Designing a minibinder against a Uma2 family endonuclease

The starting design is a 64-residue minibinder with three helices and a short strand, which pairs edge to edge with a strand of its target, a Uma2 family endonuclease from Planctomycetia.

Starting design: MEIIKELKEFLEDQVKNGKMTEEEFIDILPMLGIPSGNSGDPTFLFRFSDSFIEWFLKMIKKKK

Target: MIDEALMTAEDYARIKYDLPEGGRWTELFAGRVVSLQPPDEMHGNIVLNLSKAMAATYQSNPQPLGMACFDVSILVRRNPDSLLSPAMSYFSNEMGFAPVDEIYTERKPRLVCEIASTNDRRKNIAERVLAYLGCGIEVVWVVDPFDKCCHVYQVDQRPYQLSEQETLDGGSVVADFRIPVANLFAEPSWWK

Folding the sequences together gives this model.
């Protein structure tokens, strides 16, 4: 019956490192601990390519509007509590960023990016998108490495899809961020 | 940050042994939020979870 007891974010934070594998690649989904498969190689390539594109944006703009976080746990729902760790989250720079030892943050990013790499990440993607938008996140990207495309979701707007020949644009949320969708799937040279 | 130190040491060894160019090394550290010694602290721009850093270290060791 322990599996039926709903856990708060605070309870999860207390026991996370006592979980199997030190709680790596776990989330709290509607009060229940969920284990995800670790990223595969393509998932990691996409994270690094996103980071590279973000770095290029920051180099060209001496006063960036926000900060990118990768696999940081975000409180997206209470009662029951959900802590989700999107592959990338982009936060407003209004509060600044200090080194964080916290297991999760209550701050809401303006944008998150999911990578639909493993079956367990693909399985609940629609519900995760709804949770992100429902807690006030403005934009959700879902990068699909199987279909080699990116889906863009925004509150009260029809979602749309970008093919490899199109460009993912940060719009007003991530100023001057642009990456050709095909470049998300590139293998970095230093893998060899 | 023990895992970050371990990764930094591994990458430095790869450069020393000719398995990675210095240009690649300089590219990697800022992208992972590891200080490179330049102004503009990388941890100010990016924040990676320890889970991802550990995953990256495992993967690059496997590749190298």

Binder L45, R47 and S49 make the pairing through backbone hydrogen bonds to target A68 and F70. The binder's second helix rests against target L48, K52 and W190. Its third helix stretches from target W25 across L48 to W191, with salt bridges at both ends.

All structures and outcomes here are a model's predictions, plausible but not confirmed by measurement. Each variant is made from, and compared with, the current lead, the best design so far. Residues belong to the binder unless marked as the target's.

1. What follows from L45P, F46V, R47K and M59Y? L45 touches target Y58, F46 spans target M54, A55, Y58, A68 and F70, R47 meets target C69, and M59 meets target E41 and W191. Prediction: Predicted affinity is higher, and this variant becomes the current lead. P45 adds target M67 and F97, K47 forms a salt bridge with target D101, and Y59 hydrogen-bonds to target W191. The smaller V46 may make room for F44, which takes over target M54 and A55. No single mutation can be credited.

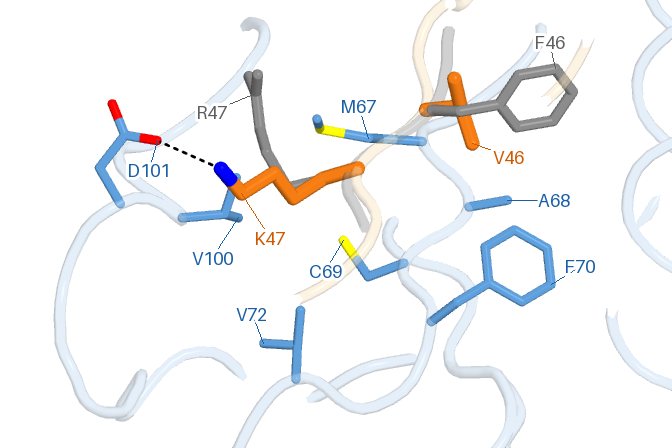
R47K and F46V near target A68, F70 and D101, with old side chains gray, new ones orange and target residues blue. These views use one predicted model apiece and draw its polar contacts as dashes; some don't hold up in repeat predictions, and the text doesn't count them.

2. How do E23T, F44L, K47F and S49D fare? E23 has no lasting contact, F44 lies on target M54, A55 and Y58, and the strand-pairing K47 and S49 also reach target D101 and D71, respectively. Prediction: They are predicted to be very harmful, leaving no reliable binding position. Plausibly, phenylalanine forfeits the salt bridge while aspartate repels target D71.

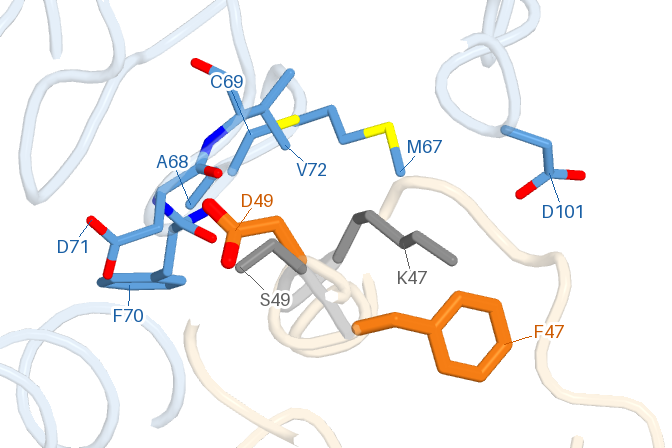
K47F and S49D overlaid on the current lead's pose, near target F70, D71 and D101.

3. What do S36E and F56D do? S36 has no regular partner, while F56 sits against target L48 and W190. Prediction: Predicted affinity is far lower, and the binder cannot be placed with confidence. F56D is the likelier cause, since burying a charge against nonpolar side chains is costly.

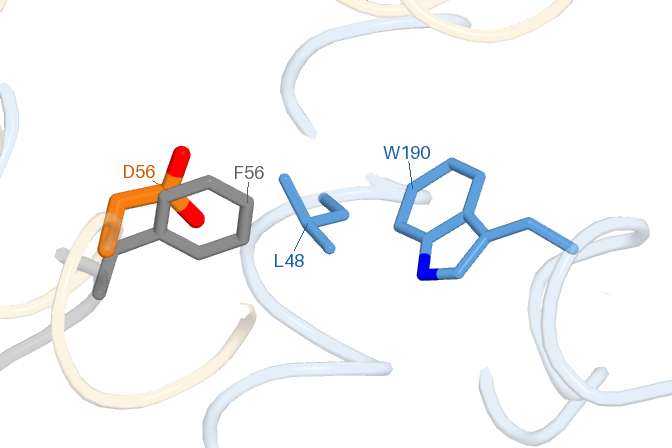
F56D beside target L48 and W190.

4. D27 hydrogen-bonds to target S189, F48 contacts target F70, and I60 contacts target W190. What comes of D27E, F48K and I60V? Prediction: The variant is far inferior by the score, with no dependable docking. Two mutations are conservative, so suspicion falls on F48K, which trades an aromatic contact for a charge.

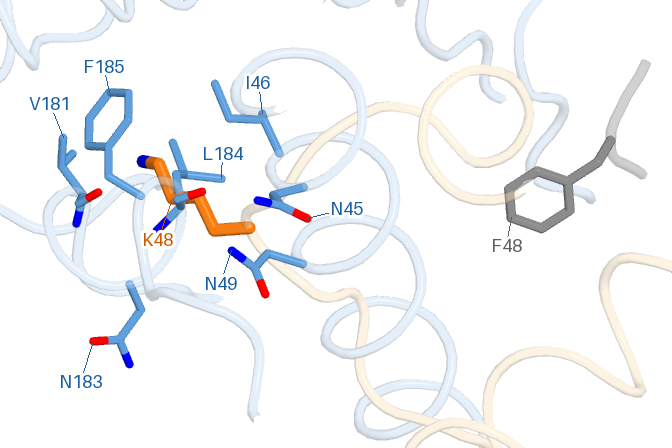
F48K overlaid on the current lead's pose, with target I46, N49 and F185.

5. What about F52K, F56Y and I60F? F52 touches target V47, F56 touches target L48 and W190, and I60 shares that tryptophan. Prediction: The set is predicted to be harmless but no improvement, so the current lead stays. The binder shifts: K52 pairs with target D71, Y56 hydrogen-bonds to the backbone of target G44, and F60 meets target L48, W190 and W191. Contacts lost by F44 and P45 may offset these gains.

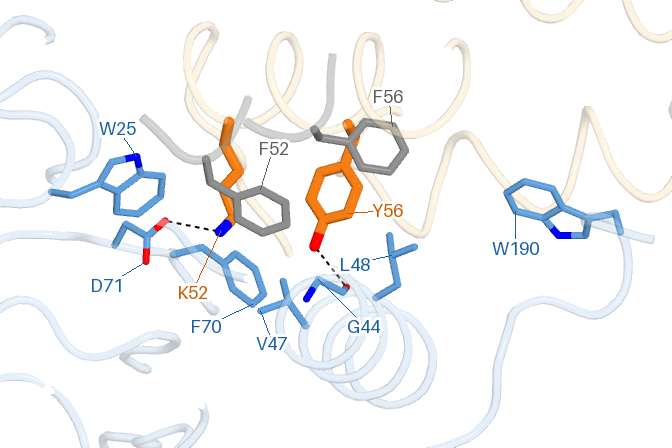
F52K and F56Y among target G44, V47, L48 and D71.

6. How do E24Q, W55F and I60L compare? E24 and I60 lean on target W190, while W55 touches target W25, P39 and G44 and hydrogen-bonds to that proline's backbone. Prediction: The combination is computed to be unfavorable. F55 keeps only target P39, Q24 just grazes target W190, and L60 adds target W191. Phenylalanine lacks tryptophan's breadth and ring NH, which may explain the decline.

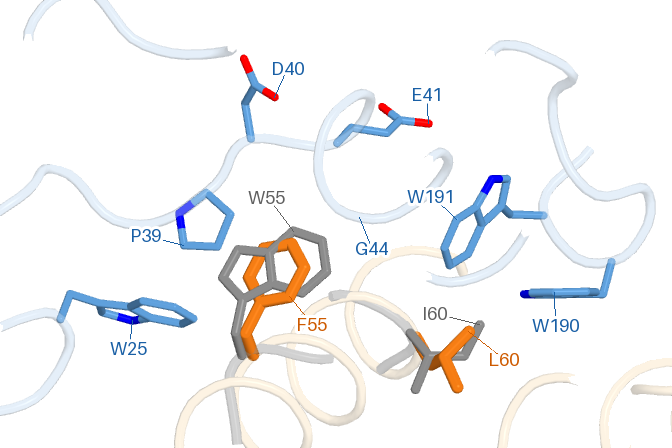
W55F and I60L with target W25, P39, W190 and W191.

7. S49 hydrogen-bonds to the backbone of target F70 and D71, and S51 lies against target R24 and W25. What is the effect of S49A and S51E? Prediction: Predicted affinity is much lower, and no trustworthy arrangement emerges. Alanine removes a hydroxyl that may secure the end of the strand, and glutamate may be too long or too close to acidic target D71.

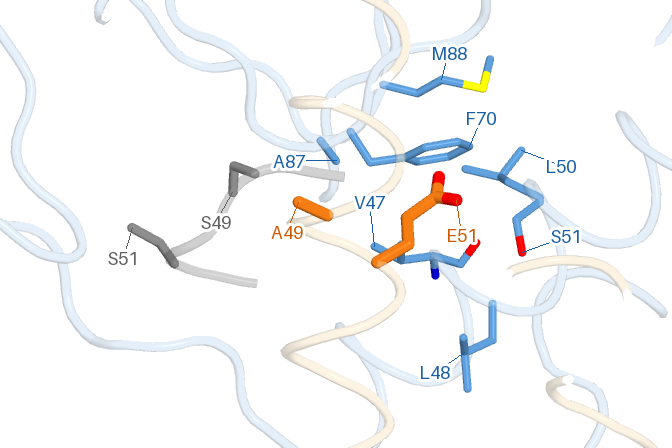
S49A and S51E overlaid on the current lead's pose, with target V47, L48 and F70.

8. Where do I28T, D50Q, F56M and I60T take the design? I28, F56 and I60 gather around target W190, and D50 brushes target R24. Prediction: They are computed to be strongly unfavorable, with the binder's placement uncertain. Two small polar threonines and the loss of a ring probably erode the hydrophobic seat for that tryptophan.

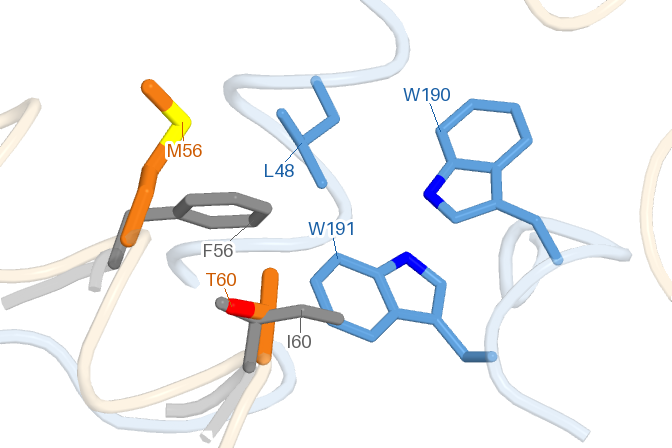
F56M and I60T near target L48, W190 and W191.

9. What happens with V46M, S51W, E54Y and W55K? V46 contacts target A68 and F70, S51 contacts target R24 and W25, E54 pairs with target R24, and W55 covers target W25, P39 and G44. Prediction: By the score, this variant is greatly inferior, and it has no convincing bound position. Crowding at 51, a lost salt bridge and a lost indole could each contribute.

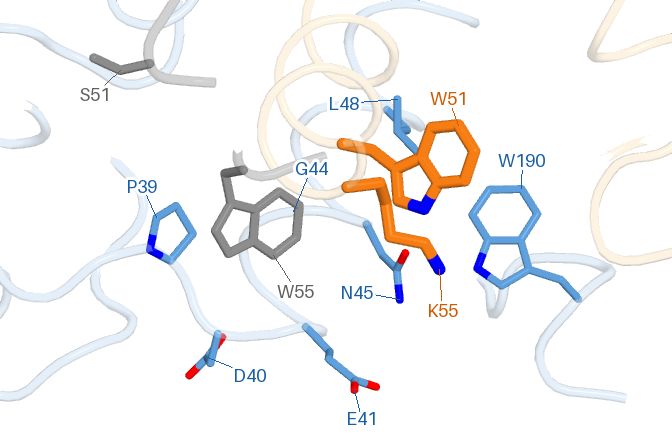
W55K and S51W overlaid on the current lead's pose, with target P39, E41 and G44.

10. E24 and I28 touch target W190, K47 bridges to target D101, and W55 hydrogen-bonds to target P39. What results from E24Q, I28L, K47Q and W55F? Prediction: Predicted affinity is lower. Q24 and L28 still touch target W190, and Q47 keeps the strand pairing, but the salt bridge and the indole's hydrogen bond vanish. Those losses, along with fewer contacts from F44, may be responsible.

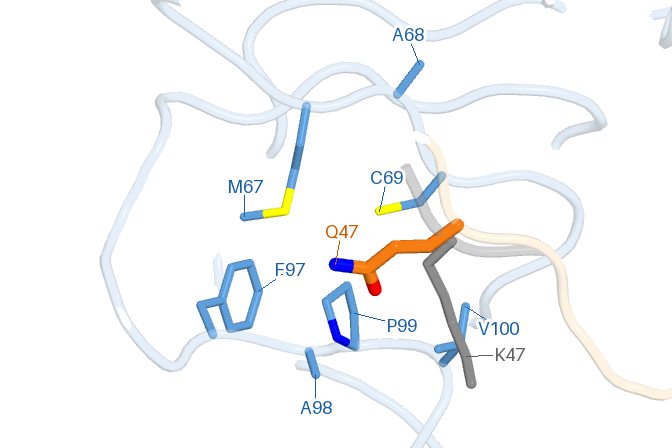
K47Q alongside target A68, C69 and V100.

11. How does the design respond to T43V, S49R and F52K? T43 has no stable contact, S49 pairs with the backbone of target F70, and F52 touches target V47. Prediction: The mutations are predicted to be severely harmful. R49 hydrogen-bonds to the backbone of target D71, V100, E102 and I103, and K52 bridges to target D71, but position 49 no longer pairs with target F70. Since F52K is tolerated in variant 5, albeit in different company, S49R is the stronger suspect.

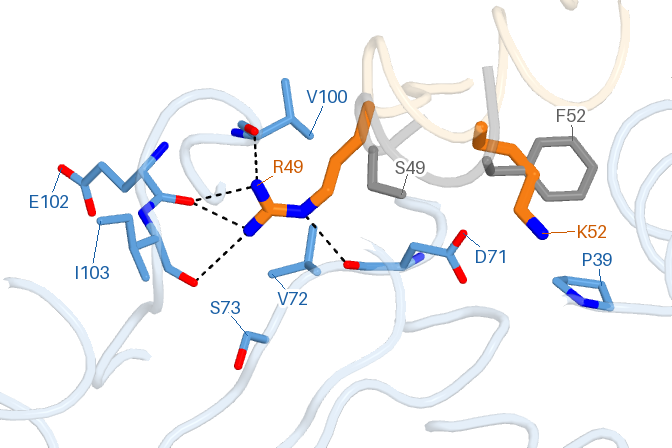
S49R and F52K with target D71, V100, E102 and I103.

12. M31 rests on target L48, and F52 on target V47. What do M31T and F52M bring? Prediction: The pair is computed to be favorable, and both mutations enter the current lead. T31 touches target L48, K52 and W190, and its backbone hydrogen-bonds to target S51. M52 turns to target W25, and D41 gains a hydrogen bond to target Y58. The shorter threonine may let the second helix settle closer, though neither mutation is tested alone.

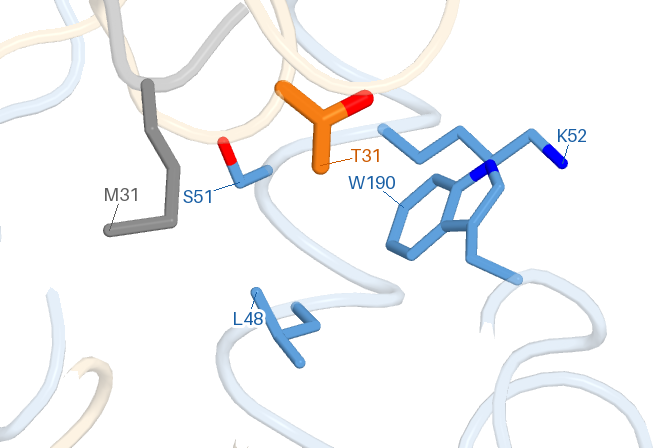
M31T near target L48, S51, K52 and W190, with the earlier binder overlaid on the variant's pose.

13. What is expected of I28L, L32R, V46D and E54P? I28 contacts target W190, L32 skims target L48, V46 sits on target M54, A55 and F70, and E54 pairs with target R24. Prediction: Predicted affinity is far lower, without a credible docked structure. Likely reasons are the charges brought to nonpolar surfaces and a proline that removes a salt bridge and may distort the third helix.

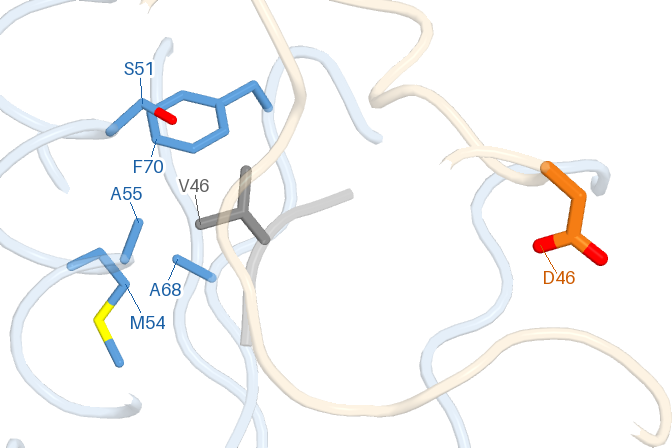
V46D overlaid on the current lead's pose, near target M54, A55 and F70.

14. How do T43F, P45Y and F48R turn out? T43 grazes target P64, N93 and F97. P45 touches target M54, Y58 and P64 and pairs with target A68, while F48 contacts target V47, S51 and F70. Prediction: They are computed to be highly unfavorable. F43 and Y45 make only glancing contact, and position 45 loses its backbone bond. R48 hydrogen-bonds to target S51 but leaves target V47. Bulky rings and a charge probably unseat the strand.

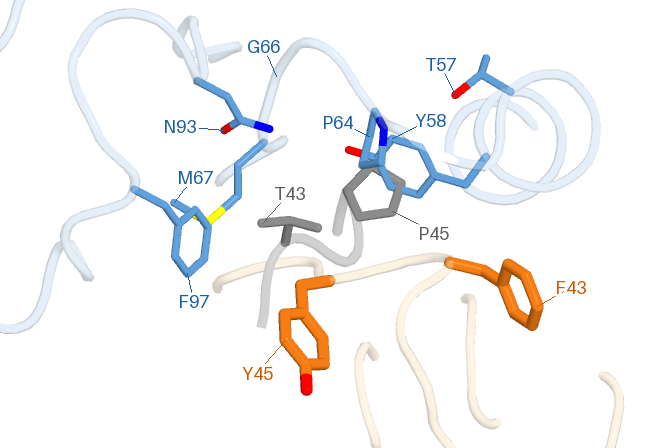
P45Y and T43F near target Y58, P64, M67 and F97.

15. F48 lies on target V47, S51 and F70, while K63 bridges to target E41 and E187 and touches target W191. What changes with F48L and K63E? Prediction: The pair is predicted to be harmful. L48 retains only target F70, E63 has no lasting contact, and S49 loses its backbone bond to target F70. Both the smaller side chain and the reversed charge beside target acids could matter.

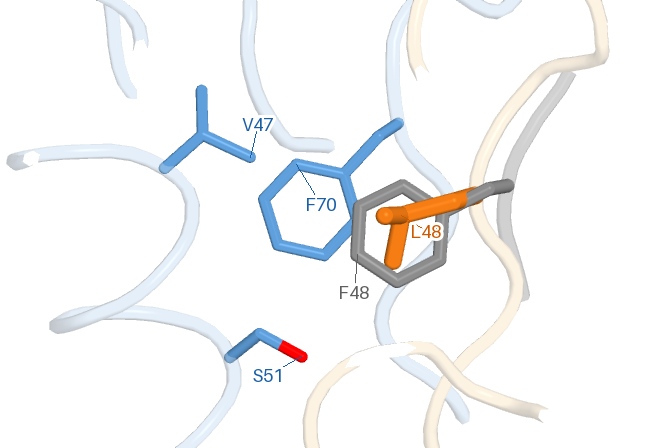
F48L with target V47, S51 and F70.

16. What do I28R, T31A and E54D produce? I28 touches target W190, T31 touches target L48, K52 and W190, and E54 pairs with target R24. Prediction: The result is far inferior by the score. D54 preserves the salt bridge, but R28 and A31 lose steady contact with the target, suggesting that the second helix has lost its hold.

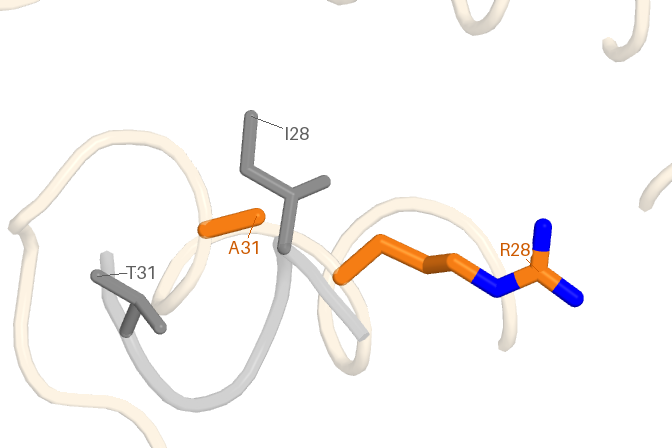
T31A and I28R, with the earlier binder overlaid on the variant's pose and no target residue near enough to draw.

17. E12 has no regular target partner, P30 brushes target A55, and S51 touches target W25. How do E12M, P30Y and S51N perform? Prediction: They are predicted to be helpful, and all three join the current lead. Y30 rests on target A55, while N51 contacts target R24 and W25 and hydrogen-bonds to target D71. M12 stays off the interface, so the added ring and amide are the likelier contributors.

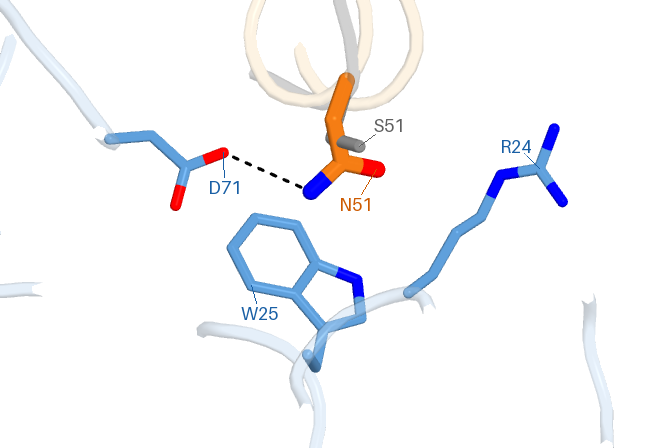
S51N beside target R24, W25 and D71.

18. What is the outcome of T43L and M52R? T43 lightly touches target Y58 and P64, and M52 lies against target W25 and D71. Prediction: Predicted affinity is much lower. L43 engages target Y58, and R52 bonds to target H43 and D71, but S49 loses its hydrogen bonds to target F70 and D71. Arginine may displace S49, costing more than the new contacts return.

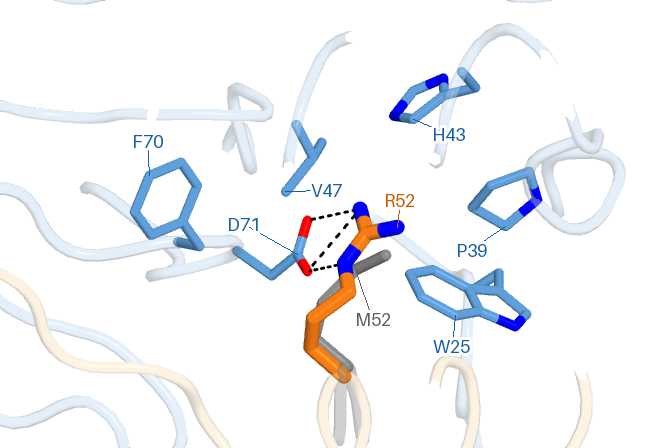
M52R among target W25, H43, F70 and D71.

The best design overall is variant 17, whose predicted affinity is far higher than the starting design's. It carries L45P, F46V, R47K and M59Y from variant 1, M31T and F52M from variant 12, and its own E12M, P30Y and S51N.

Final design: MEIIKELKEFLMDQVKNGKMTEEEFIDILYTLGIPSGNSGDPTFPVKFSDNMIEWFLKYIKKKK

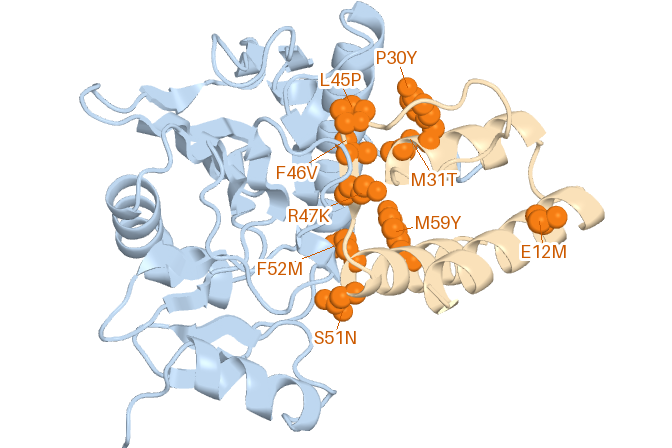
The final complex, with the target pale blue, the binder pale orange and side chains that differ from the start as orange spheres.

What does this target want from a binder? Because mutations come in groups, preferences at single positions are inferences. The predictions favor unbroken backbone pairing with target A68 and F70, supported by proline at 45, a compact hydrophobic residue at 46, lysine at 47, phenylalanine at 48 and serine at 49. Around target L48, W190 and W191, they favor hydrophobic side chains at 28, 56 and 60, threonine at 31 and tyrosine at 59, with another tyrosine at 30 reaching target A55. Near target W25, P39 and D71, they favor a small neutral polar residue at 51, methionine at 52 and tryptophan at 55. Charges suit the rim, with an acid at 54 facing target R24 and lysine at 63 facing target E41.

The predictions disfavor charges at 28, 46, 48 or 56, a smaller residue at 55, an acid at 63, and new side-chain bonds gained at the expense of the strand pairing.